Client: A tryptophan on one of the target's strands stands out at this site. The target is a TPM domain-containing protein from Mycobacterium: MTPAERVVIARAVTKLYNQRGIGLWVVYVKDFGGLTPAKWVENTMRANGFADTEAMLAVATETPEFSFRVPAAVSSGRVVAIEVIRRQRIEPAVSQREWTRAALAAAEGLANLSP

My starting design is a 70-residue minibinder: MKVRLDLNEKLFAEIEFRPAGAVTVRIYRKEDPGNPAFYGNYIAEDKEEQIEFAKEAIRYYLEEIEKEEQ

Predicted starting complex, target first:
């Protein structure tokens, strides 16, 4: 990931935070250590005391596989829109090993959710 | 655990260290403390890495992002 890509991701995450109060965590690991992606994310968010305004995109880069967890406070009434972000934008980027595109899809997708 | 750092005449940071390695860095302009100019986060393996991330995020903002605003 180039320095320019890191800047773009940081700006997108900051913008999302300022616009929606959503703290998006983008996490890259080699693998999920034998856990399913969803279980890894659940364990990590619980262990760190995540708030109900915090979301996570976690990507295991070797597989590849991912989990995109959006808490109920954010997703209520928007389940279909979030599934579209996950299936149509995040999943293709991860499968093609385009890590920056996956991060931007998550951040921009959440920023563009209807009120 | 939250820590506040005075960075310079215009900026301060708030850093939050969480139990299992999560860390956040928010950088604020002193003239607009309600809206962070930067929000970054990371999941570290230990406290040393949490601190390293916070230092690097601040350095990155001051050297890469703030310069573009000059």
């Amino acid at each position: 990931m180039t320095p320019a890509e890191r800047v773009v991701i940081a700006r997108a995450v900051t913008k999302l935070y300022n616009q929606r109060g959503i703290g998006l965590w983008v996490v890259y690991v080699k693998d999920f250590g034998g856990l399913t992606p969803a279980k890894w994310v659940e364990n990590t968010m619980r262990a760190n005391g995540f708030a109900d305004t915090e979301a996570m995109l976690a990507v295991a880069t070797e597989t590849p596989e991912f989990s995109f967890r959006v808490p109920a406070a954010v997703s209520s009434g928007r389940v279909v829109a979030i599934e579209v972000i996950r299936r149509q934008r995040i999943e293709p980027a991860v499968s093609q090993r385009e890590w920056t595109r996956a991060a931007l899809a998550a951040a921009e997708g959440l920023a563009n959710l209807s009120p | 655990m939250k820590v506040r750092l005075d960075l310079n005449e215009k900026l301060f940071a708030e850093i939050e260290f969480r139990p299992a390695g999560a860390v956040t860095v928010r950088i604020y302009r002193k003239e607009d403390p309600g809206n962070p100019a930067f929000y970054g986060n990371y999941i570290a393996e230990d406290k040393e890495e949490q601190i390293e991330f916070a230092k690097e995020a601040i350095r990155y903002y001051l050297e890469e992002i703030e310069k573009e605003e000059q």

Consultant: That is the target's Trp25, which the binder's Ala22, Thr24, Asn41 and Ile43 lie against. Every structure and binding outcome here is computed, not measured.

Client: Would the binder bind better or worse with phenylalanine in place of Tyr39 and arginine in place of Tyr60?

Consultant: Worse, by prediction, so both are dropped. On the binder's fourth strand, Phe39 keeps the tyrosine's contacts with the target's Val13, Thr14, Tyr17 and Gly23. On its helix, Arg60 gives up packing against the target's Val7 and brings positive charge near the target's Arg6. Either substitution could be responsible.

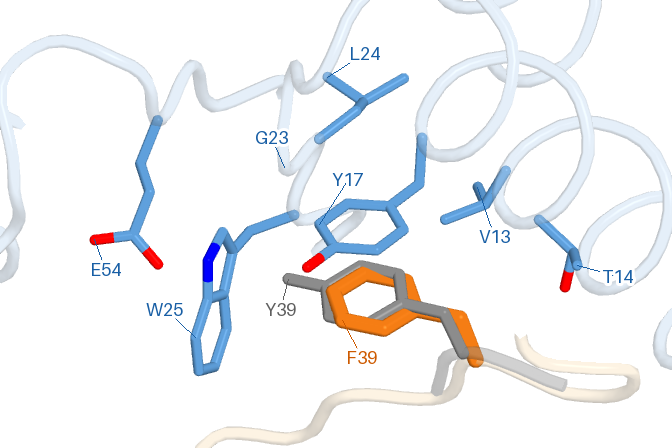
Phenylalanine in place of Tyr39 near the target's Val13 and Tyr17, with the old side chain gray, the new one orange and target residues blue. Dashes in these pictures mark polar contacts in a single prediction; only those that persist from model to model count as bonds in the text.

Client: Would a mutant with serine in place of Ala20 and lysine in place of Tyr39 bind more weakly or more strongly?

Consultant: Much more weakly, the prediction says, with no reliable placement on the target. The original loop alanine touches the target's Ala47 and makes a backbone hydrogen bond to its Asn48. Lysine may suit the tyrosine's largely nonpolar surroundings poorly, but the two effects cannot be separated.

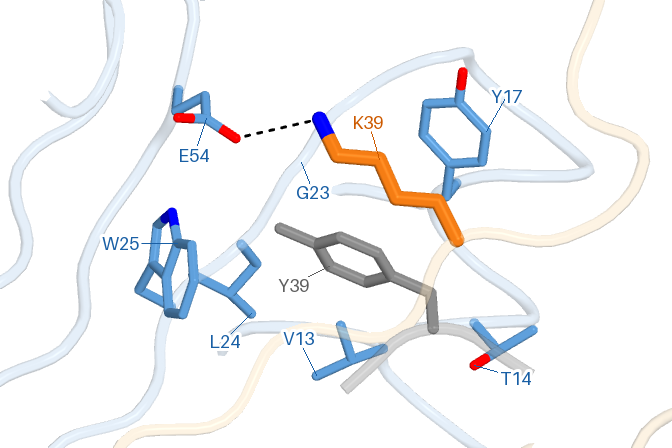
Lysine in place of Tyr39, with the target's Val13, Tyr17 and Gly23.

Client: Is tyrosine in place of Phe38 worth synthesizing for tighter binding?

Consultant: Probably not; predicted binding is unchanged. Either ring on this strand only grazes the target's Ala10 and Thr14, so the added hydroxyl seems to have little to do.

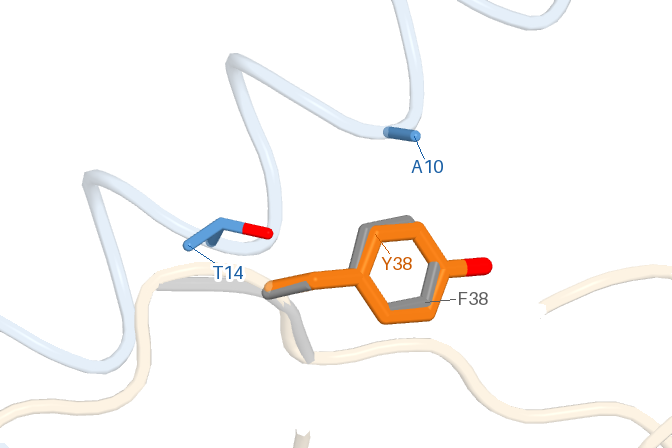
Tyrosine in place of Phe38, with the target's Ala10 and Thr14.

Client: What is the verdict on threonine in place of Arg18 with isoleucine in place of Asn41?

Consultant: Predicted to be severely detrimental, leaving no dependable bound structure. Threonine cannot reproduce Arg18's salt bridge to the target's Glu54, and isoleucine's side chain cannot make Asn41's hydrogen bond to the backbone of the target's Leu24. Either loss might matter.

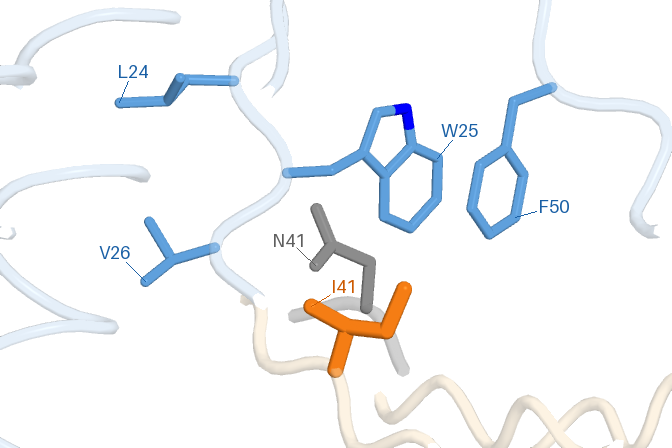
Isoleucine in place of Asn41, with the target's Leu24 and Trp25.

Client: Does histidine in place of Ala22 favour binding or disfavour it?

Consultant: It heavily disfavours predicted binding, and no convincing complex emerges. Ala22, on the third strand, nestles against the target's Trp25 and Asn48, its backbone hydrogen-bonded to the latter. I infer that a ring is too bulky there.

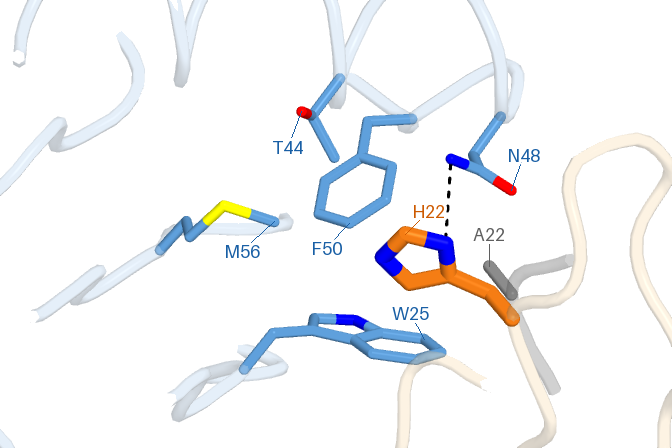
Histidine in place of Ala22, with the target's Trp25, Asn48 and Phe50.

Client: Is binding better or worse with aspartate in place of Ala37?

Consultant: Neither; it is expected to be similar. Both residues just brush the target's Thr14, so the charge probably stays peripheral. The binder's Asn35 gains a contact with the target's Asn18, without evident benefit.

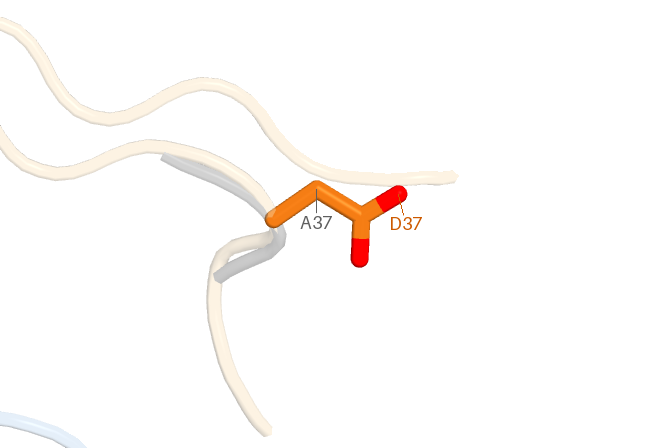
Aspartate in place of Ala37, with no target residue close enough to draw.

Client: Would valine in place of Pro36 make binding weaker or stronger?

Consultant: Stronger, by prediction, making this the best design so far. Like proline, valine in this loop rests on the target's Tyr17 and makes a backbone hydrogen bond to its Asn18, while the binder's Thr24 loses touch with the target's Trp25. Those contacts do not explain the gain; perhaps the loop settles better without proline's rigid ring.

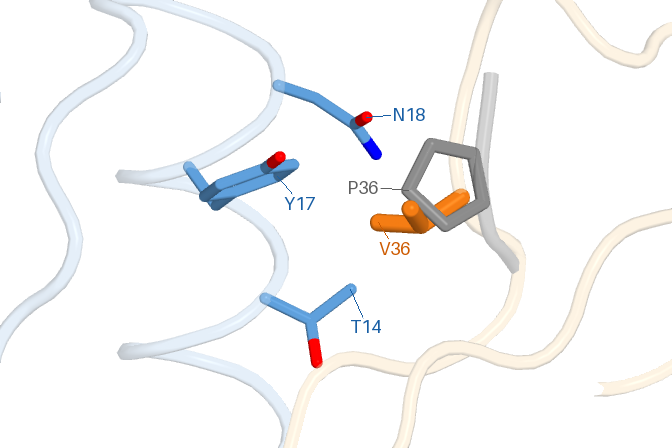
Valine in place of Pro36, with the target's Tyr17 and Asn18.

Client: Keeping Val36, is tyrosine in place of Arg18 worth making?

Consultant: Probably not, as computed binding stays about level. This second-strand position still touches the target's Asn48, but trades the salt bridge with its Glu54 for packing on its Trp25 and Phe50. Aromatic contact may compensate for the lost charge pair. Arg18 stays.

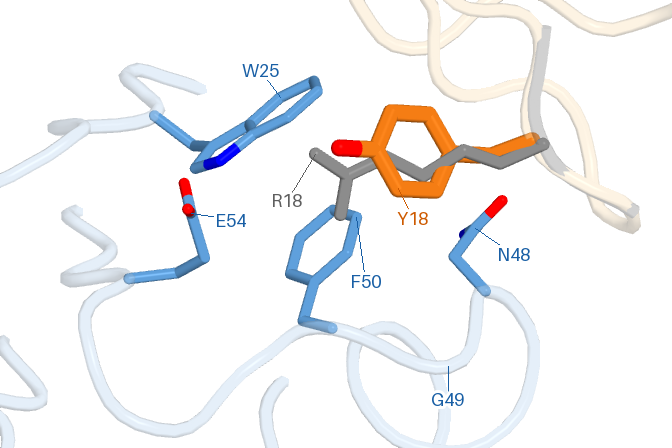
Tyrosine in place of Arg18, with the target's Trp25, Phe50 and Glu54.

Client: And the verdict on aspartate in place of Tyr39?

Consultant: Very detrimental in the prediction. Aspartate keeps the backbone hydrogen bond to the target's Thr14 and touches that residue, but no longer covers its Val13, Tyr17 or Gly23. The binder's Arg26 also loses its hydrogen bond to the target's Tyr17. A short, charged side chain apparently cannot replace the ring.

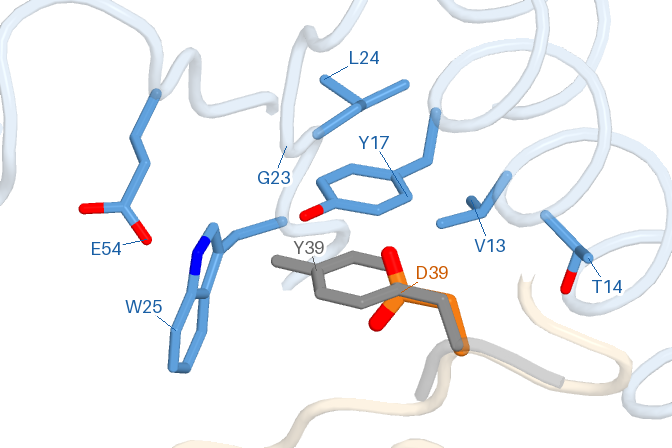
Aspartate in place of Tyr39, with the target's Val13, Thr14 and Tyr17.

Client: Does lysine in place of Arg26 favour binding or disfavour it?

Consultant: Neither, the prediction suggests. From the third strand, both long, positive side chains lean on the target's Tyr17 and hydrogen-bond to it, so either seems adequate. Arg26 is retained.

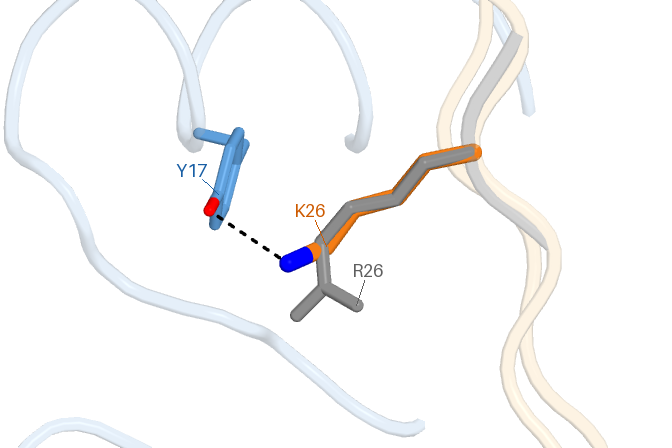
Lysine in place of Arg26, with the target's Tyr17.

Client: Would it bind better or worse with lysine in place of Glu64?

Consultant: Neither; modelled binding is similar. This helix glutamate only skims the target's Val7 and Arg11, and lysine makes no lasting contact, which may be why reversing the charge matters so little.

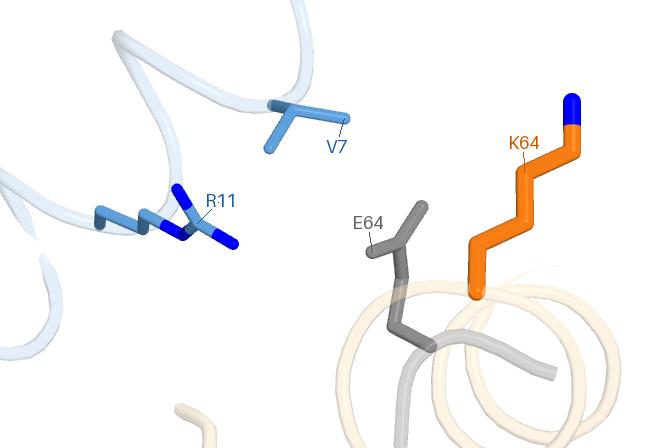
Lysine in place of Glu64, with the target's Val7 and Arg11.

Client: Is a mutant with arginine in place of Phe38 and threonine in place of Asn41 weaker or stronger than the best design so far?

Consultant: Far weaker, by prediction. Arg38 puts positive charge near the target's Arg11. Thr41 still touches the target's Trp25 but lacks the hydrogen bond to its Leu24 backbone. Both are plausible costs, and neither is isolated.

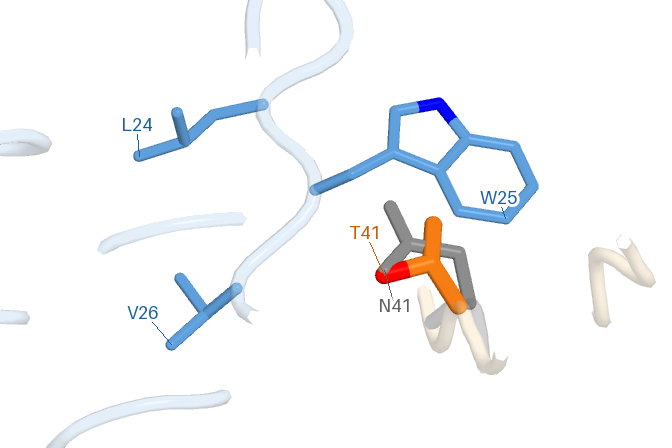
Threonine in place of Asn41, with the target's Leu24 and Trp25.

Client: Is tryptophan in place of Tyr39 worth synthesizing?

Consultant: No, it is predicted to bind much worse. Tryptophan reaches the same target residues as tyrosine, and a few contacts appear elsewhere, but the binder's Arg26 loses both its packing and its hydrogen bond with the target's Tyr17. The larger ring may disturb that arrangement.

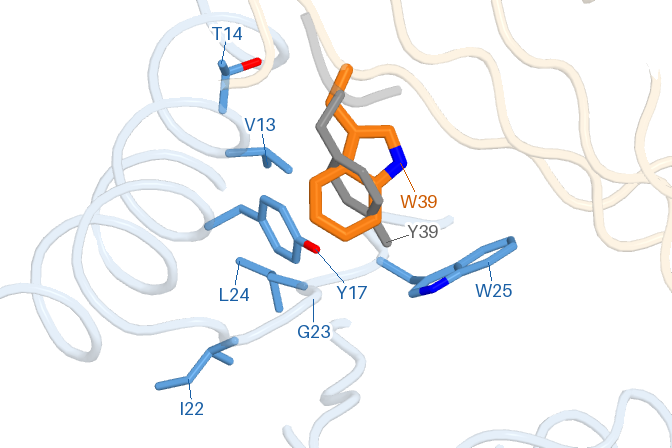
Tryptophan in place of Tyr39, with the target's Val13, Tyr17 and Gly23.

Client: Your verdict on leucine in place of Pro19?

Consultant: Neutral, as computed. The loop proline sits against the target's Asn48, whereas leucine hardly reaches it, suggesting that this contact contributes little.

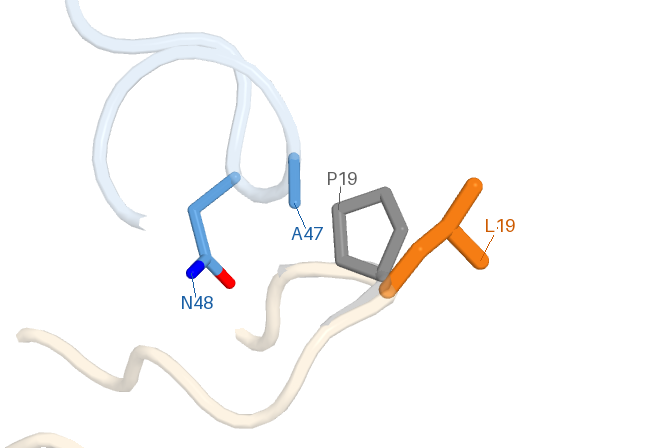
Leucine in place of Pro19, with the target's Ala47 and Asn48.

Client: Does tyrosine in place of Phe38, together with phenylalanine in place of Tyr60, favour binding or disfavour it?

Consultant: It favours predicted binding, and both join Val36 in the best design so far. Tyr38 still only grazes the target's Ala10 and Thr14. Phe60 keeps the contact with the target's Val7 and adds its Arg6, which now forms a salt bridge with the binder's Glu56, though the binder's like-charged Arg59 also comes close. Tyr38 alone looked neutral earlier, hinting at Phe60, but without Phe60 alone the credit belongs to the pair.

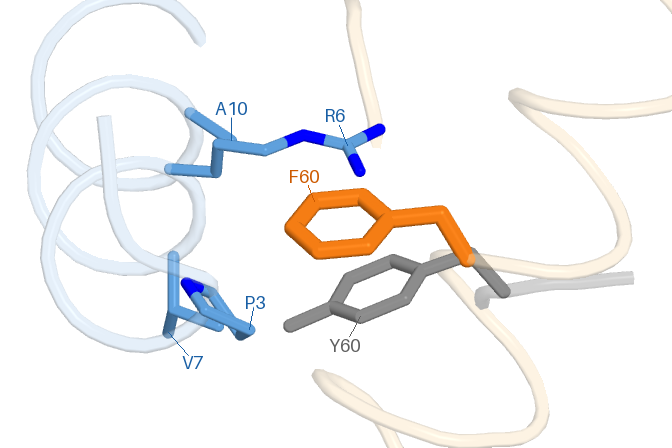
Phenylalanine in place of Tyr60, with the target's Arg6 and Val7.

Client: From there, is binding better or worse with glutamine in place of Pro19?

Consultant: Neither; it is predicted to be similar. Glutamine swaps proline's packing on the target's Asn48 for glancing contact with that residue and its Ala47. The position appears to tolerate polar and nonpolar side chains alike, and proline stays.

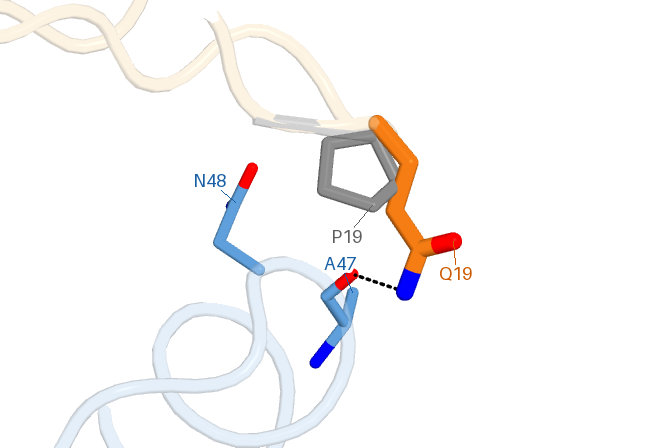
Glutamine in place of Pro19, with the target's Ala47 and Asn48.

Client: Would valine in place of Ala22 with phenylalanine in place of Tyr39 bind more weakly or more strongly?

Consultant: Far more weakly, the prediction says. Both keep their old contacts, with Val22 adding the target's Phe50 and Phe39 its Trp25, while the binder's Ile43 loses that tryptophan. The contacts hardly explain so large a drop. Crowding at position 22 or the missing hydroxyl at 39 could contribute.

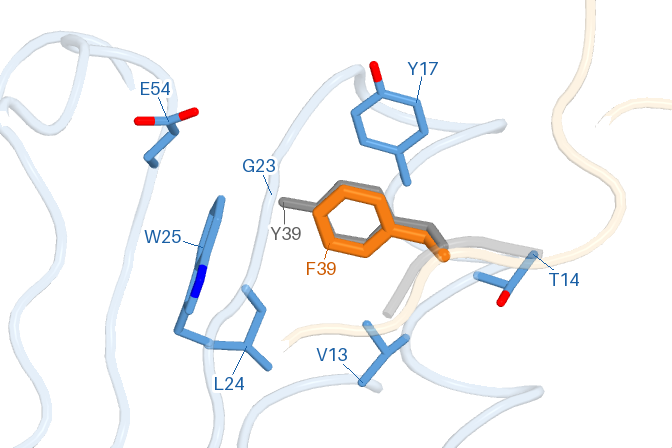
Phenylalanine in place of Tyr39, with the target's Val13, Tyr17 and Trp25.

Client: Which design is best overall?

Consultant: The one carrying Val36, Tyr38 and Phe60, predicted to bind far better than the start, with a confidently modelled interface: MKVRLDLNEKLFAEIEFRPAGAVTVRIYRKEDPGNVAYYGNYIAEDKEEQIEFAKEAIRFYLEEIEKEEQ

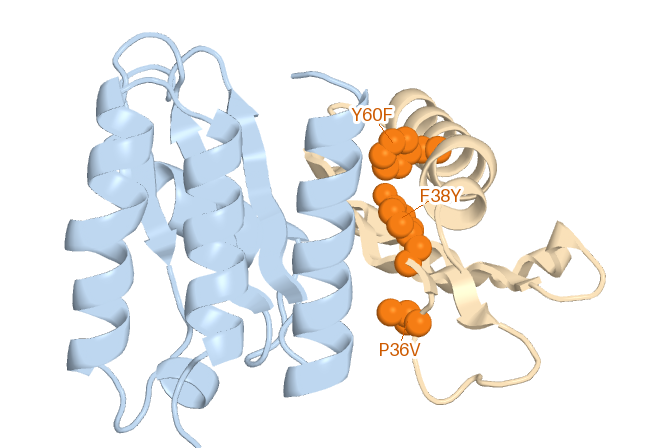
The final complex, with the target pale blue, the binder pale orange and side chains that differ from the start as orange spheres.

Client: So what does this target want from a binder?

Consultant: The predictions favour tyrosine at binder position 39, covering the target's Val13, Tyr17 and Gly23; aspartate and tryptophan each fare much worse. They favour a small alanine at 22 against the target's Trp25, with the backbone at 20 to 22 hydrogen-bonded to its Asn48. Asparagine at 41, bonded to the target's Leu24 backbone, looks worth keeping, though it is only ever replaced alongside another substitution.

Around the target's Tyr17, they favour valine over proline at binder position 36 and accept arginine or lysine at 26. Phenylalanine at 60, against the target's Arg6 and Val7, is favoured in company with tyrosine at 38. Position 18 takes arginine or tyrosine, while 19, 37 and 64 tolerate the changes tried. The predictions argue against bulk at 22 and, more tentatively since the evidence comes from double mutants, against positive charge at 38 or 60, near the target's arginines.